Designing a minibinder against a DinB family protein

Our target is a DinB family protein from Bacteroidota. The site is a helical surface rich in aromatic side chains, flanked by loops.

The target sequence: MQNLLQKQYSLIRDTRQLVLDFLENEVKEDVNTPVPALDNKTISYLLKHTACCYFYWLGHYTLQQPLDLLENEQPKTISLIRQHFTRVDNLIAIFFNKFENKWEVEIDGTFSGNPLEHPTPLQILTHVITHEFHHKGQIANMCRMLGHIPPDTDLSNSFTVKV

Our starting binder, 90 residues long: SELDKIDKEVEESIKKGDYSKENIDKFAEKYFEVFKKLKEKGKLKIPKEQLDKIYSKTKEYKKSSPEAAKFLWKILTAVQGLILFKGLGN

Computed backbone of the complex, before any changes:
């Protein structure tokens, strides 16, 4: 199970790189343009929010790390956003190492509430990955609203035959 | 202050051994509503200090009352979730 989940995350990460490359090379400064249809949120805001979802669920909720979501400086460049996702990748590695052979074992209820709300590491990992793809869809639509045609970033485009 | 009043209610819940999910959600919502008001006034330092205070109290209780520590941690986690998903930062 561990090896399959690592391969799954690698596909997620590869897809993320395609999105970030497009944003850096073609959307450029429009990543900071407010989009009225999304309550004046920006693409850069949603990317930070996506990274913070990993920090919240993997770091704070599961690993009991301190979390500061009230730092107000929005990353203005894709380079700064990549730094956030480097921290996500490091946190993912820690999460995988901690839960080796424990993917369906409920997390210790002393910190997560009553037994009916004790998630498994697999549920938490699935949540943050699907949350990222939810916002990926929103970002693609924001790009179109700003006049940029994104490439097809469906996961199937990351399928390659390795030799 | 409003935060001091919430803190007293949380301590009263601890004294009574009332660690219910309903109280966790209630106290988290109360903190979050005060944080929203403070953000509207440009005062995000006070919410940061309050979160640090709850974190420190969780550690203080860990030896003497593990259930109180768990209760405070769940309140802290619930407030952080509200901040992330309902928005309080940029």
């Amino acid at each position: 199970m561990q090896n399959l989940l690592q391969k799954q995350y690698s596909l997620i990460r590869d897809t993320r790189q395609l999105v970030l490359d497009f944003l850096e090379n073609e959307v450029k400064e429009d990543v900071n343009t407010p989009v009225p249809a999304l309550d004046n949120k920006t693409i850069s805001y949603l990317l930070k929010h996506t990274a913070c979802c990993y920090f919240y669920w993997l770091g704070h909720y599961t690993l009991q790390q301190p979390l500061d979501l009230l730092e107000n400086e929005q990353p203005k460049t894709i380079s700064l956003i990549r730094q956030h996702f480097t921290r996500v990748d490091n946190l993912i590695a820690i999460f995988f190492n901690k839960f080796e052979n424990k993917w369906e074992v409920e997390i210790d209820g002393t910190f997560s509430g009553n037994p009916l709300e004790h998630p498994t590491p697999l549920q938490i990992l699935t949540h943050v990955i699907t949350h990222e793809f939810h916002h990926k869809g929103q970002i693609a639509n924001m790009c179109r609203m700003l006049g940029h045609i994104p490439p097809d970033t469906d996961l199937s485009n990351s399928f390659t035959v390795k030799v | 202050s409003e935060l001091d009043k919430i803190d007293k209610e949380v301590e009263e819940s601890i004294k009574k051994g009332d660690y219910s999910k309903e109280n966790i959600d209630k106290f988290a919502e109360k903190y979050f509503e005060v944080f929203k008001k403070l953000k509207e006034k440009g005062k995000l330092k006070i919410p940061k200090e309050q979160l640090d205070k709850i974190y420190s109290k969780t550690k203080e209780y860990k030896k003497s009352s593990p259930e109180a520590a768990k209760f405070l941690w769940k309140i802290l986690t619930a407030v952080q979730g509200l901040i992330l998903f309902k928005g309080l930062g940029n």

Every structure and outcome here reflects a computer model's view of the interface, and none is a laboratory measurement. Each candidate modifies the best design so far, the template. Swapped residues are always the binder's, and the partners they touch are the target's.

We begin with L44V+K62E+F85Y. Leu44 grazes Leu70, Lys62 has no steady partner, and Phe85 rests on Cys53, Tyr56 and Trp57. This candidate is predicted to bind far more weakly. It cannot be placed reliably, so the cause stays open.

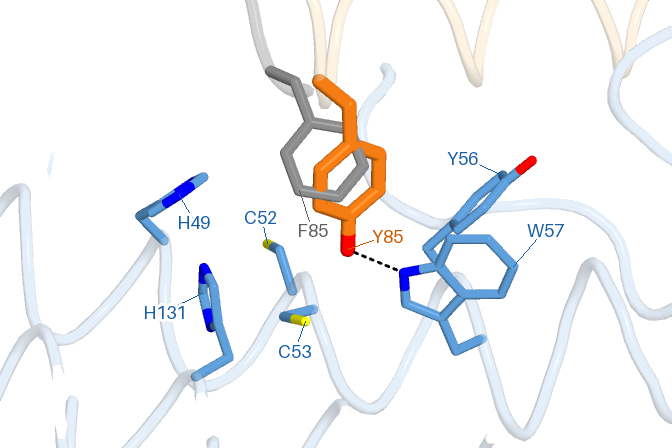
F85Y near target Tyr56 and Trp57, with the old side chain gray, the new orange and target residues blue. In every panel, a dashed line is a polar contact in that particular model; a bond that most other predictions lack is treated as absent in the text.

Next comes K21Q+P47I+T77N. Lys21 forms a salt bridge with Glu117, Pro47 brushes Leu70, and Thr77 contacts Tyr56, His60 and Tyr61. We expect a stronger binder, and it becomes the template. Gln21 loses the bridge, Asn77 retains a backbone hydrogen bond to Tyr56, and Ile47 settles against Leu70. That hydrophobic contact may help, though no swap is isolated.

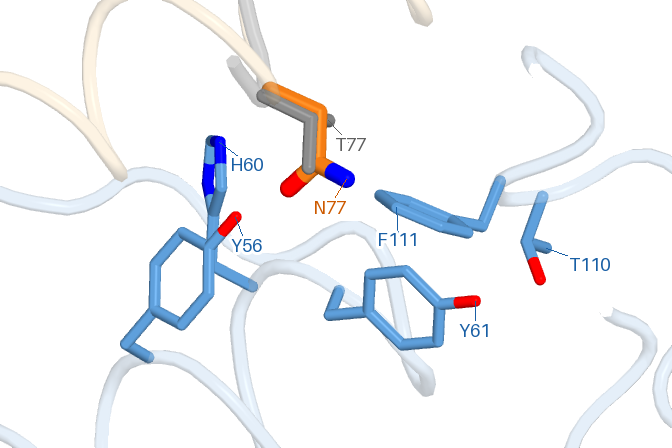
T77N beside target Tyr56, His60 and Tyr61.

Now consider W73K+Q80Y, in the binder's fourth helix. Trp73 lies against His60 and Gln64, while Gln80 touches Tyr56 and hydrogen-bonds to Leu67's backbone. Predicted binding is much weaker, with no dependable pose. Losing both the broad ring and that bond may be responsible.

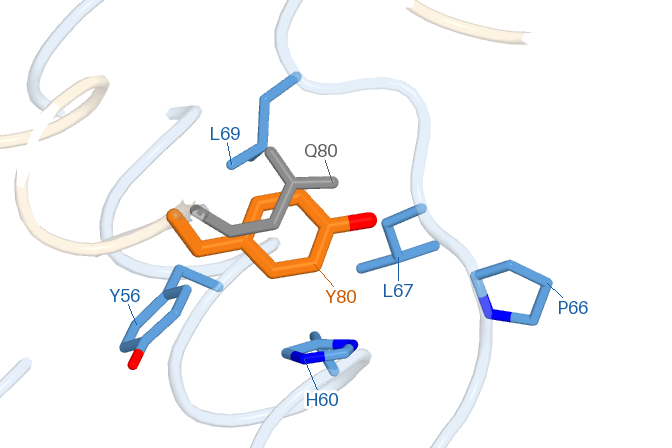
Q80Y beside target Tyr56, His60 and Leu67.

In Y55R+K62E+L84W, Tyr55 starts out bonded to Gln64's backbone, Lys62 skims Gln64, and Leu84 nestles among His49, Cys52, Tyr56 and Leu69. A far weaker binder is expected. The pose changes, with Arg55 reaching Glu73 and Trp84 reaching Tyr45, perhaps because tryptophan outgrows leucine's space.

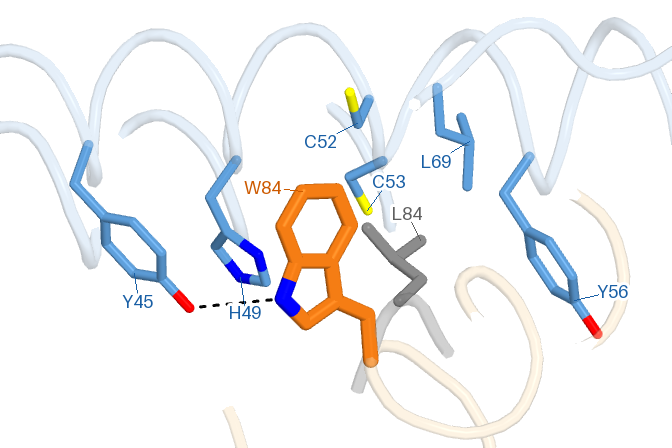
L84W among target Tyr45, His49, Cys52 and Leu69.

Take L82R+F85Y. Leu82 has no regular partner, and Phe85 leans on Tyr56 and Trp57. This pair is predicted to bind more tightly, so we keep both swaps. Arg82 stays unengaged, while Tyr85 hydrogen-bonds to Trp57 and His127. Its hydroxyl probably suits their ring nitrogens, which suggests our first candidate suffered from its other swaps or its different background.

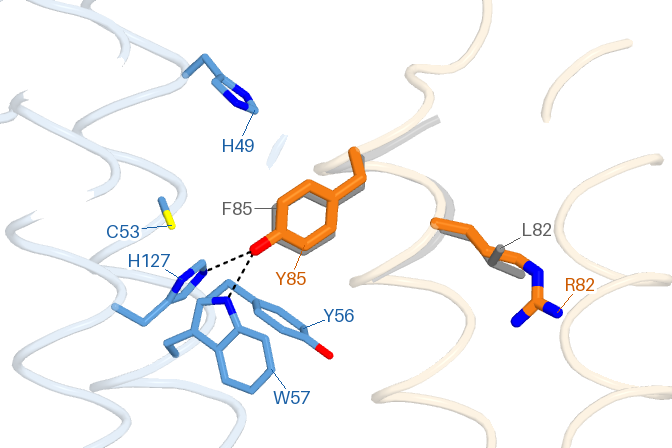
F85Y and L82R, with target Trp57 and His127.

With L44Q+L76F+Y85W, we alter Leu44, just reaching Leu70, Leu76, against His60, and Tyr85, bonded to Trp57 and His127. The prediction is much weaker binding, without a trustworthy placement. The larger rings may crowd the site, and the hydroxyl is gone.

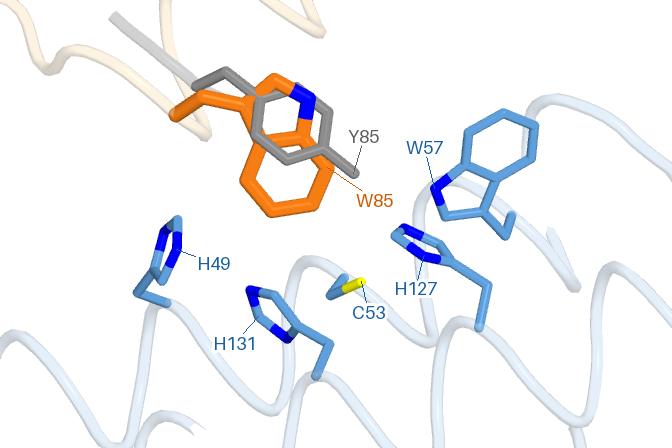
Y85W near target Trp57 and His127.

On to Y55M+K70R+K74N. Tyr55, in the third helix, contacts Gln64 through Pro66, while Lys74 rests on Phe111 and Lys70 grazes it. This is expected to be a far weaker binder. Met55 and Asn74 make only glancing contacts and Arg70 nothing steady, suggesting a looser hold on two target loops.

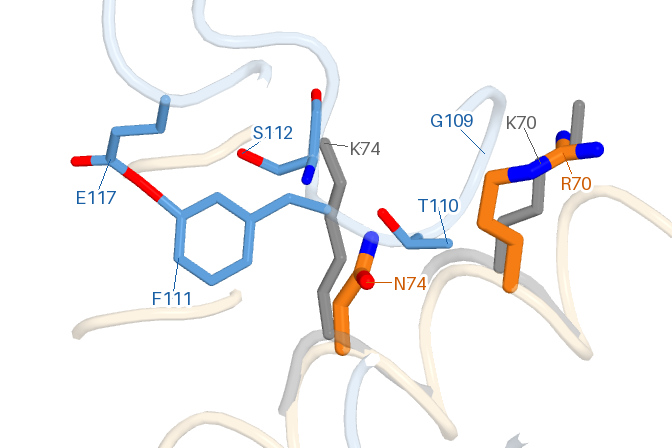
K74N and K70R near target Thr110 and Phe111.

What about D25N+T58V+L76T? Asp25 and Thr58 lack steady partners, and Leu76 touches His60. Tighter binding is predicted, making this the template. Asn25 brushes the loop around Ser112, Val58 stays unengaged, and Thr76 hydrogen-bonds to His60, as binder Tyr55 now does too. Polar partners plausibly suit that histidine, although the three swaps share the credit.

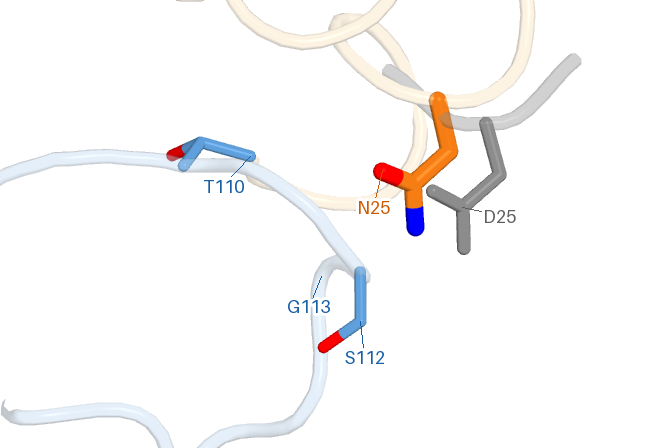
D25N near target Thr110, Ser112 and Gly113.

Then we have T76Q+A78S+Q80W. Thr76 bonds to His60, Ala78 skims Thr110 and Phe111, and Gln80 bonds to Leu67's backbone. We expect a weaker binder. Gln76 still bonds to His60, Ser78 gains a backbone bond with Thr110, and Trp80 spreads along the loop to Leu70. The extra contact may not repay the lost bond to Leu67.

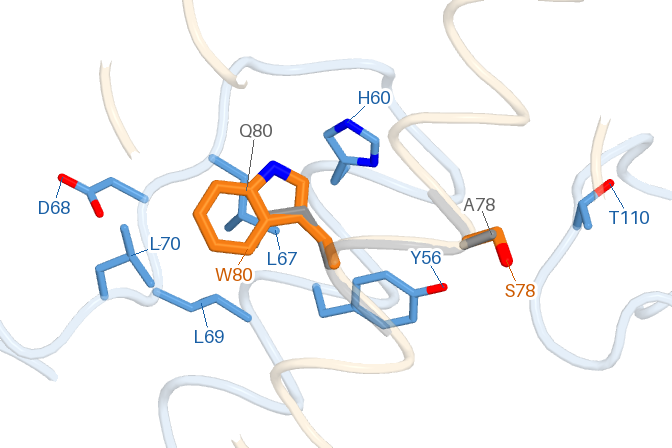
Q80W and A78S with target Tyr56, Leu67 and Thr110.

W73S+N77T+G81V runs along one face of the fourth helix. Trp73 covers His60 and Gln64 through Pro66, Asn77 bonds to Tyr56 and His60, and Gly81 lightly meets Tyr56 and Phe111. Binding is predicted to weaken sharply, and no reliable pose emerges. Threonine was tolerated at 77 originally, so the missing ring or crowding by valine seems the likelier cause.

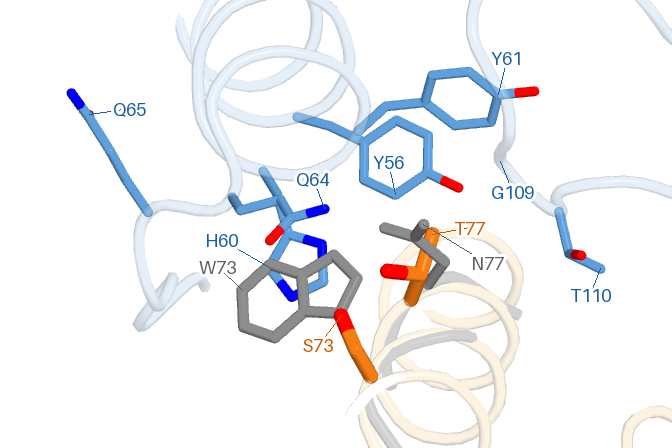
N77T and W73S overlaid on the earlier design's pose, near target Tyr56, His60 and Gln64.

Turn to Y55L+K74L. Tyr55 now hydrogen-bonds to His60 and Leu67's backbone, and Lys74 forms a salt bridge with Asp108. The candidate is predicted to bind much more weakly. Leu55 still touches His60 and Pro66, and Leu74 finds Gly109, Thr110 and Leu116, but greasy contact apparently cannot replace those polar links.

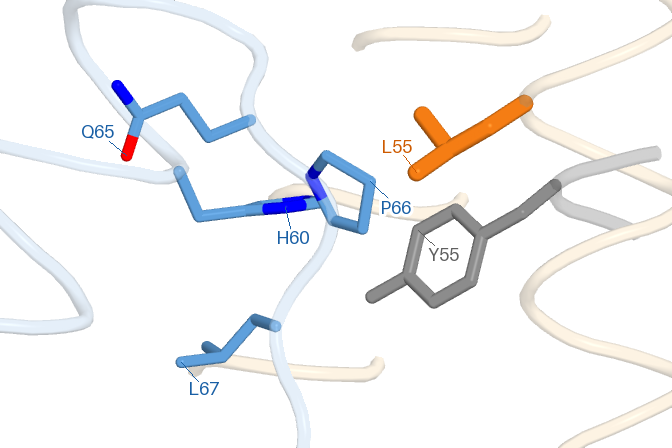
Y55L beside target His60, Pro66 and Leu67.

In K48V+Y85R+L88Y, the outgoing Lys48 and Leu88 both touch Leu70, and Tyr85 bonds to Trp57 and His127. A much weaker binder is expected. Its placement is uncertain, but a flexible, charged arginine may fit poorly in that aromatic patch.

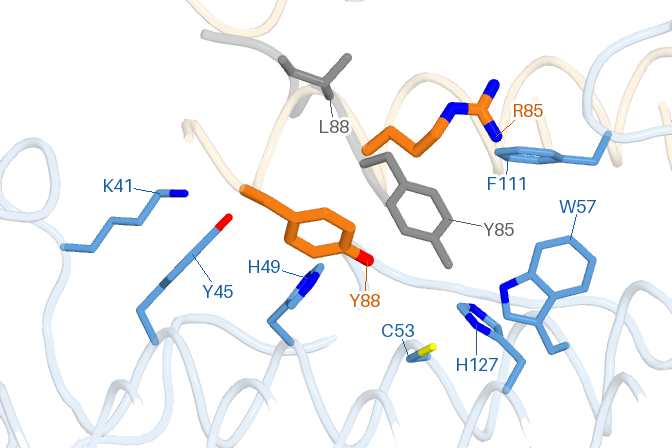
Y85R and L88Y overlaid on the earlier design's pose, near target Tyr45, Trp57 and His127.

Y55E+K74H revisits Tyr55, bonded to His60 and Leu67, and Lys74, paired with Asp108. Predicted binding falls steeply. Glu55 scarcely reaches Pro66, His74 moves to Gly113, and binder Thr76 loses its bond to His60. The polar network seems to unravel.

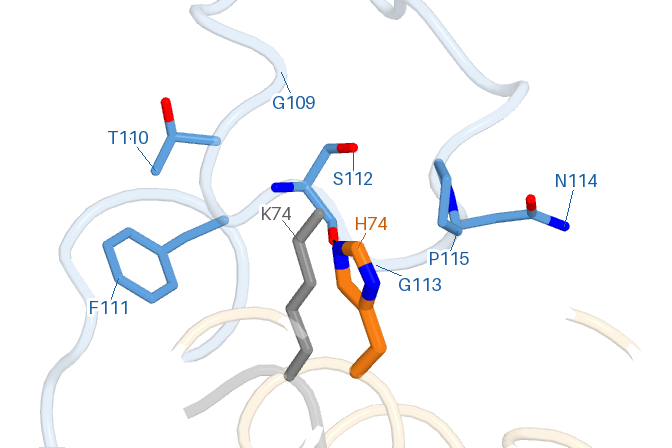
K74H near target Thr110, Phe111 and Gly113.

Now Q21K+K74R+Y85H. Gln21 currently bonds to Thr110, Lys74 pairs with Asp108, and Tyr85 links Trp57 and His127. This one is predicted to bind more weakly. Arg74 hydrogen-bonds to Thr110, but Lys21 only brushes that loop, and His85 holds no steady contact, perhaps being too short.

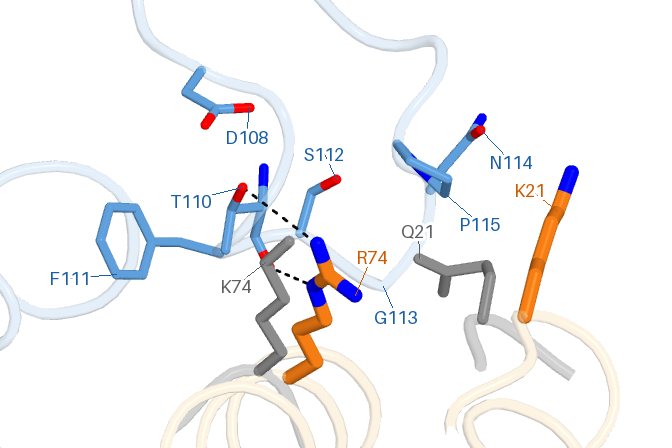
K74R and Q21K near target Asp108, Thr110 and Gly113.

Consider I47F+W73K+T76K. Ile47 sits against Leu70, while Trp73 and Thr76 both engage His60. We expect a far weaker binder. It adopts another pose, with Phe47 unengaged, Lys73 grazing Glu71 and Lys76 forming a salt bridge to it. Disrupting the contacts around His60 plausibly lets it slip.

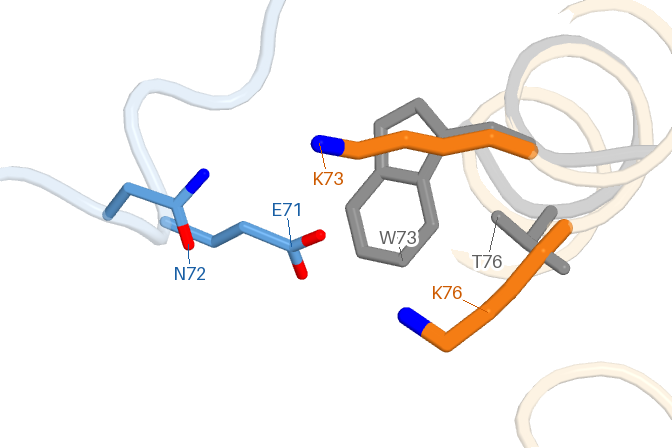
W73K and T76K near target Glu71 and Asn72, with the old binder overlaid on the new pose.

Next is Q80L+I83L+L88Q. Gln80 bonds to Leu67's backbone, Ile83 touches Leu69, and Leu88 touches Leu70. Predicted binding is about unchanged, so the template stays. Leu80 keeps the packing without the bond, Leu83 barely reaches Leu69, and Gln88 hydrogen-bonds to Tyr45 and His49. Gains and losses may cancel.

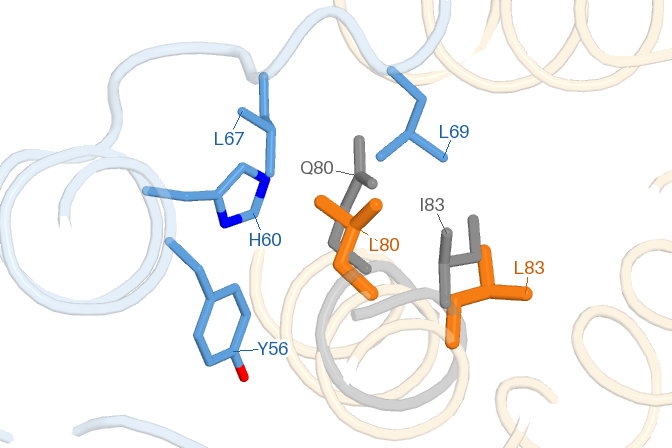
Q80L and I83L beside target Tyr56, Leu67 and Leu69.

W73L+L84M replaces Trp73, over His60 and the adjoining loop, and Leu84, against His49, Cys52, Cys53 and Tyr56. Much weaker binding is predicted, with no convincing pose. Both replacements are hydrophobic, so shape probably matters too.

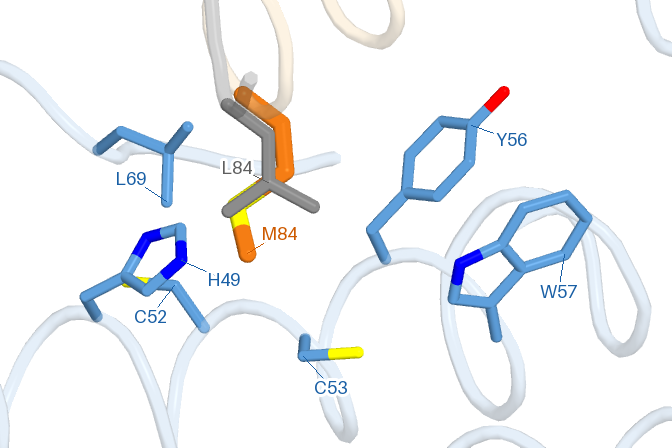
L84M among target His49, Cys52, Cys53 and Tyr56.

Our best design therefore carries K21Q+D25N+P47I+T58V+L76T+T77N+L82R+F85Y, and is expected to be a far stronger binder than the start, with a confidently modelled interface.

Its sequence: SELDKIDKEVEESIKKGDYSQENINKFAEKYFEVFKKLKEKGKLKIIKEQLDKIYSKVKEYKKSSPEAAKFLWKITNAVQGRILYKGLGN

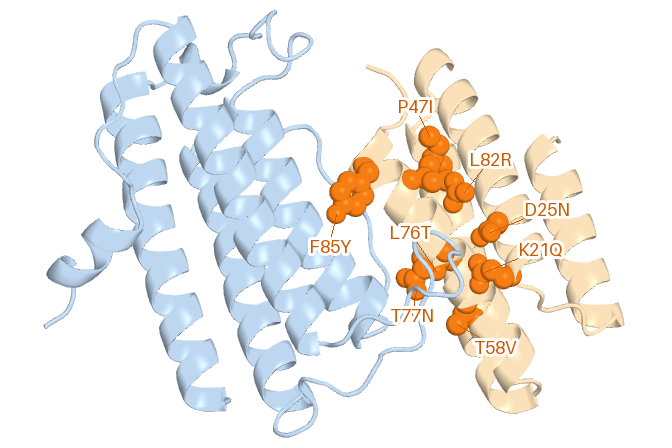
The final complex, with the target pale blue, the binder pale orange and side chains changed from the start as orange spheres.

So what does this target want? Around its His60, the predictions favor hydrogen bonds from binder Tyr55, Thr76 and Asn77, beside the broad ring of Trp73. They favor leucine at binder position 84, against the target's cysteines, and tyrosine at 85, reaching Trp57 and His127. Binder Gln80 supplies a bond to the target backbone, though leucine is tolerated there alongside other swaps. At the edges, binder Ile47 covers Leu70, and Lys70 and Lys74 pair with Asp108.

The predictions argue against replacing binder Tyr55, Trp73, Lys74 or Leu84, putting large rings at 80, or trading Tyr85 for tryptophan, arginine or histidine. Because the swaps always came in groups, each of these preferences remains an inference.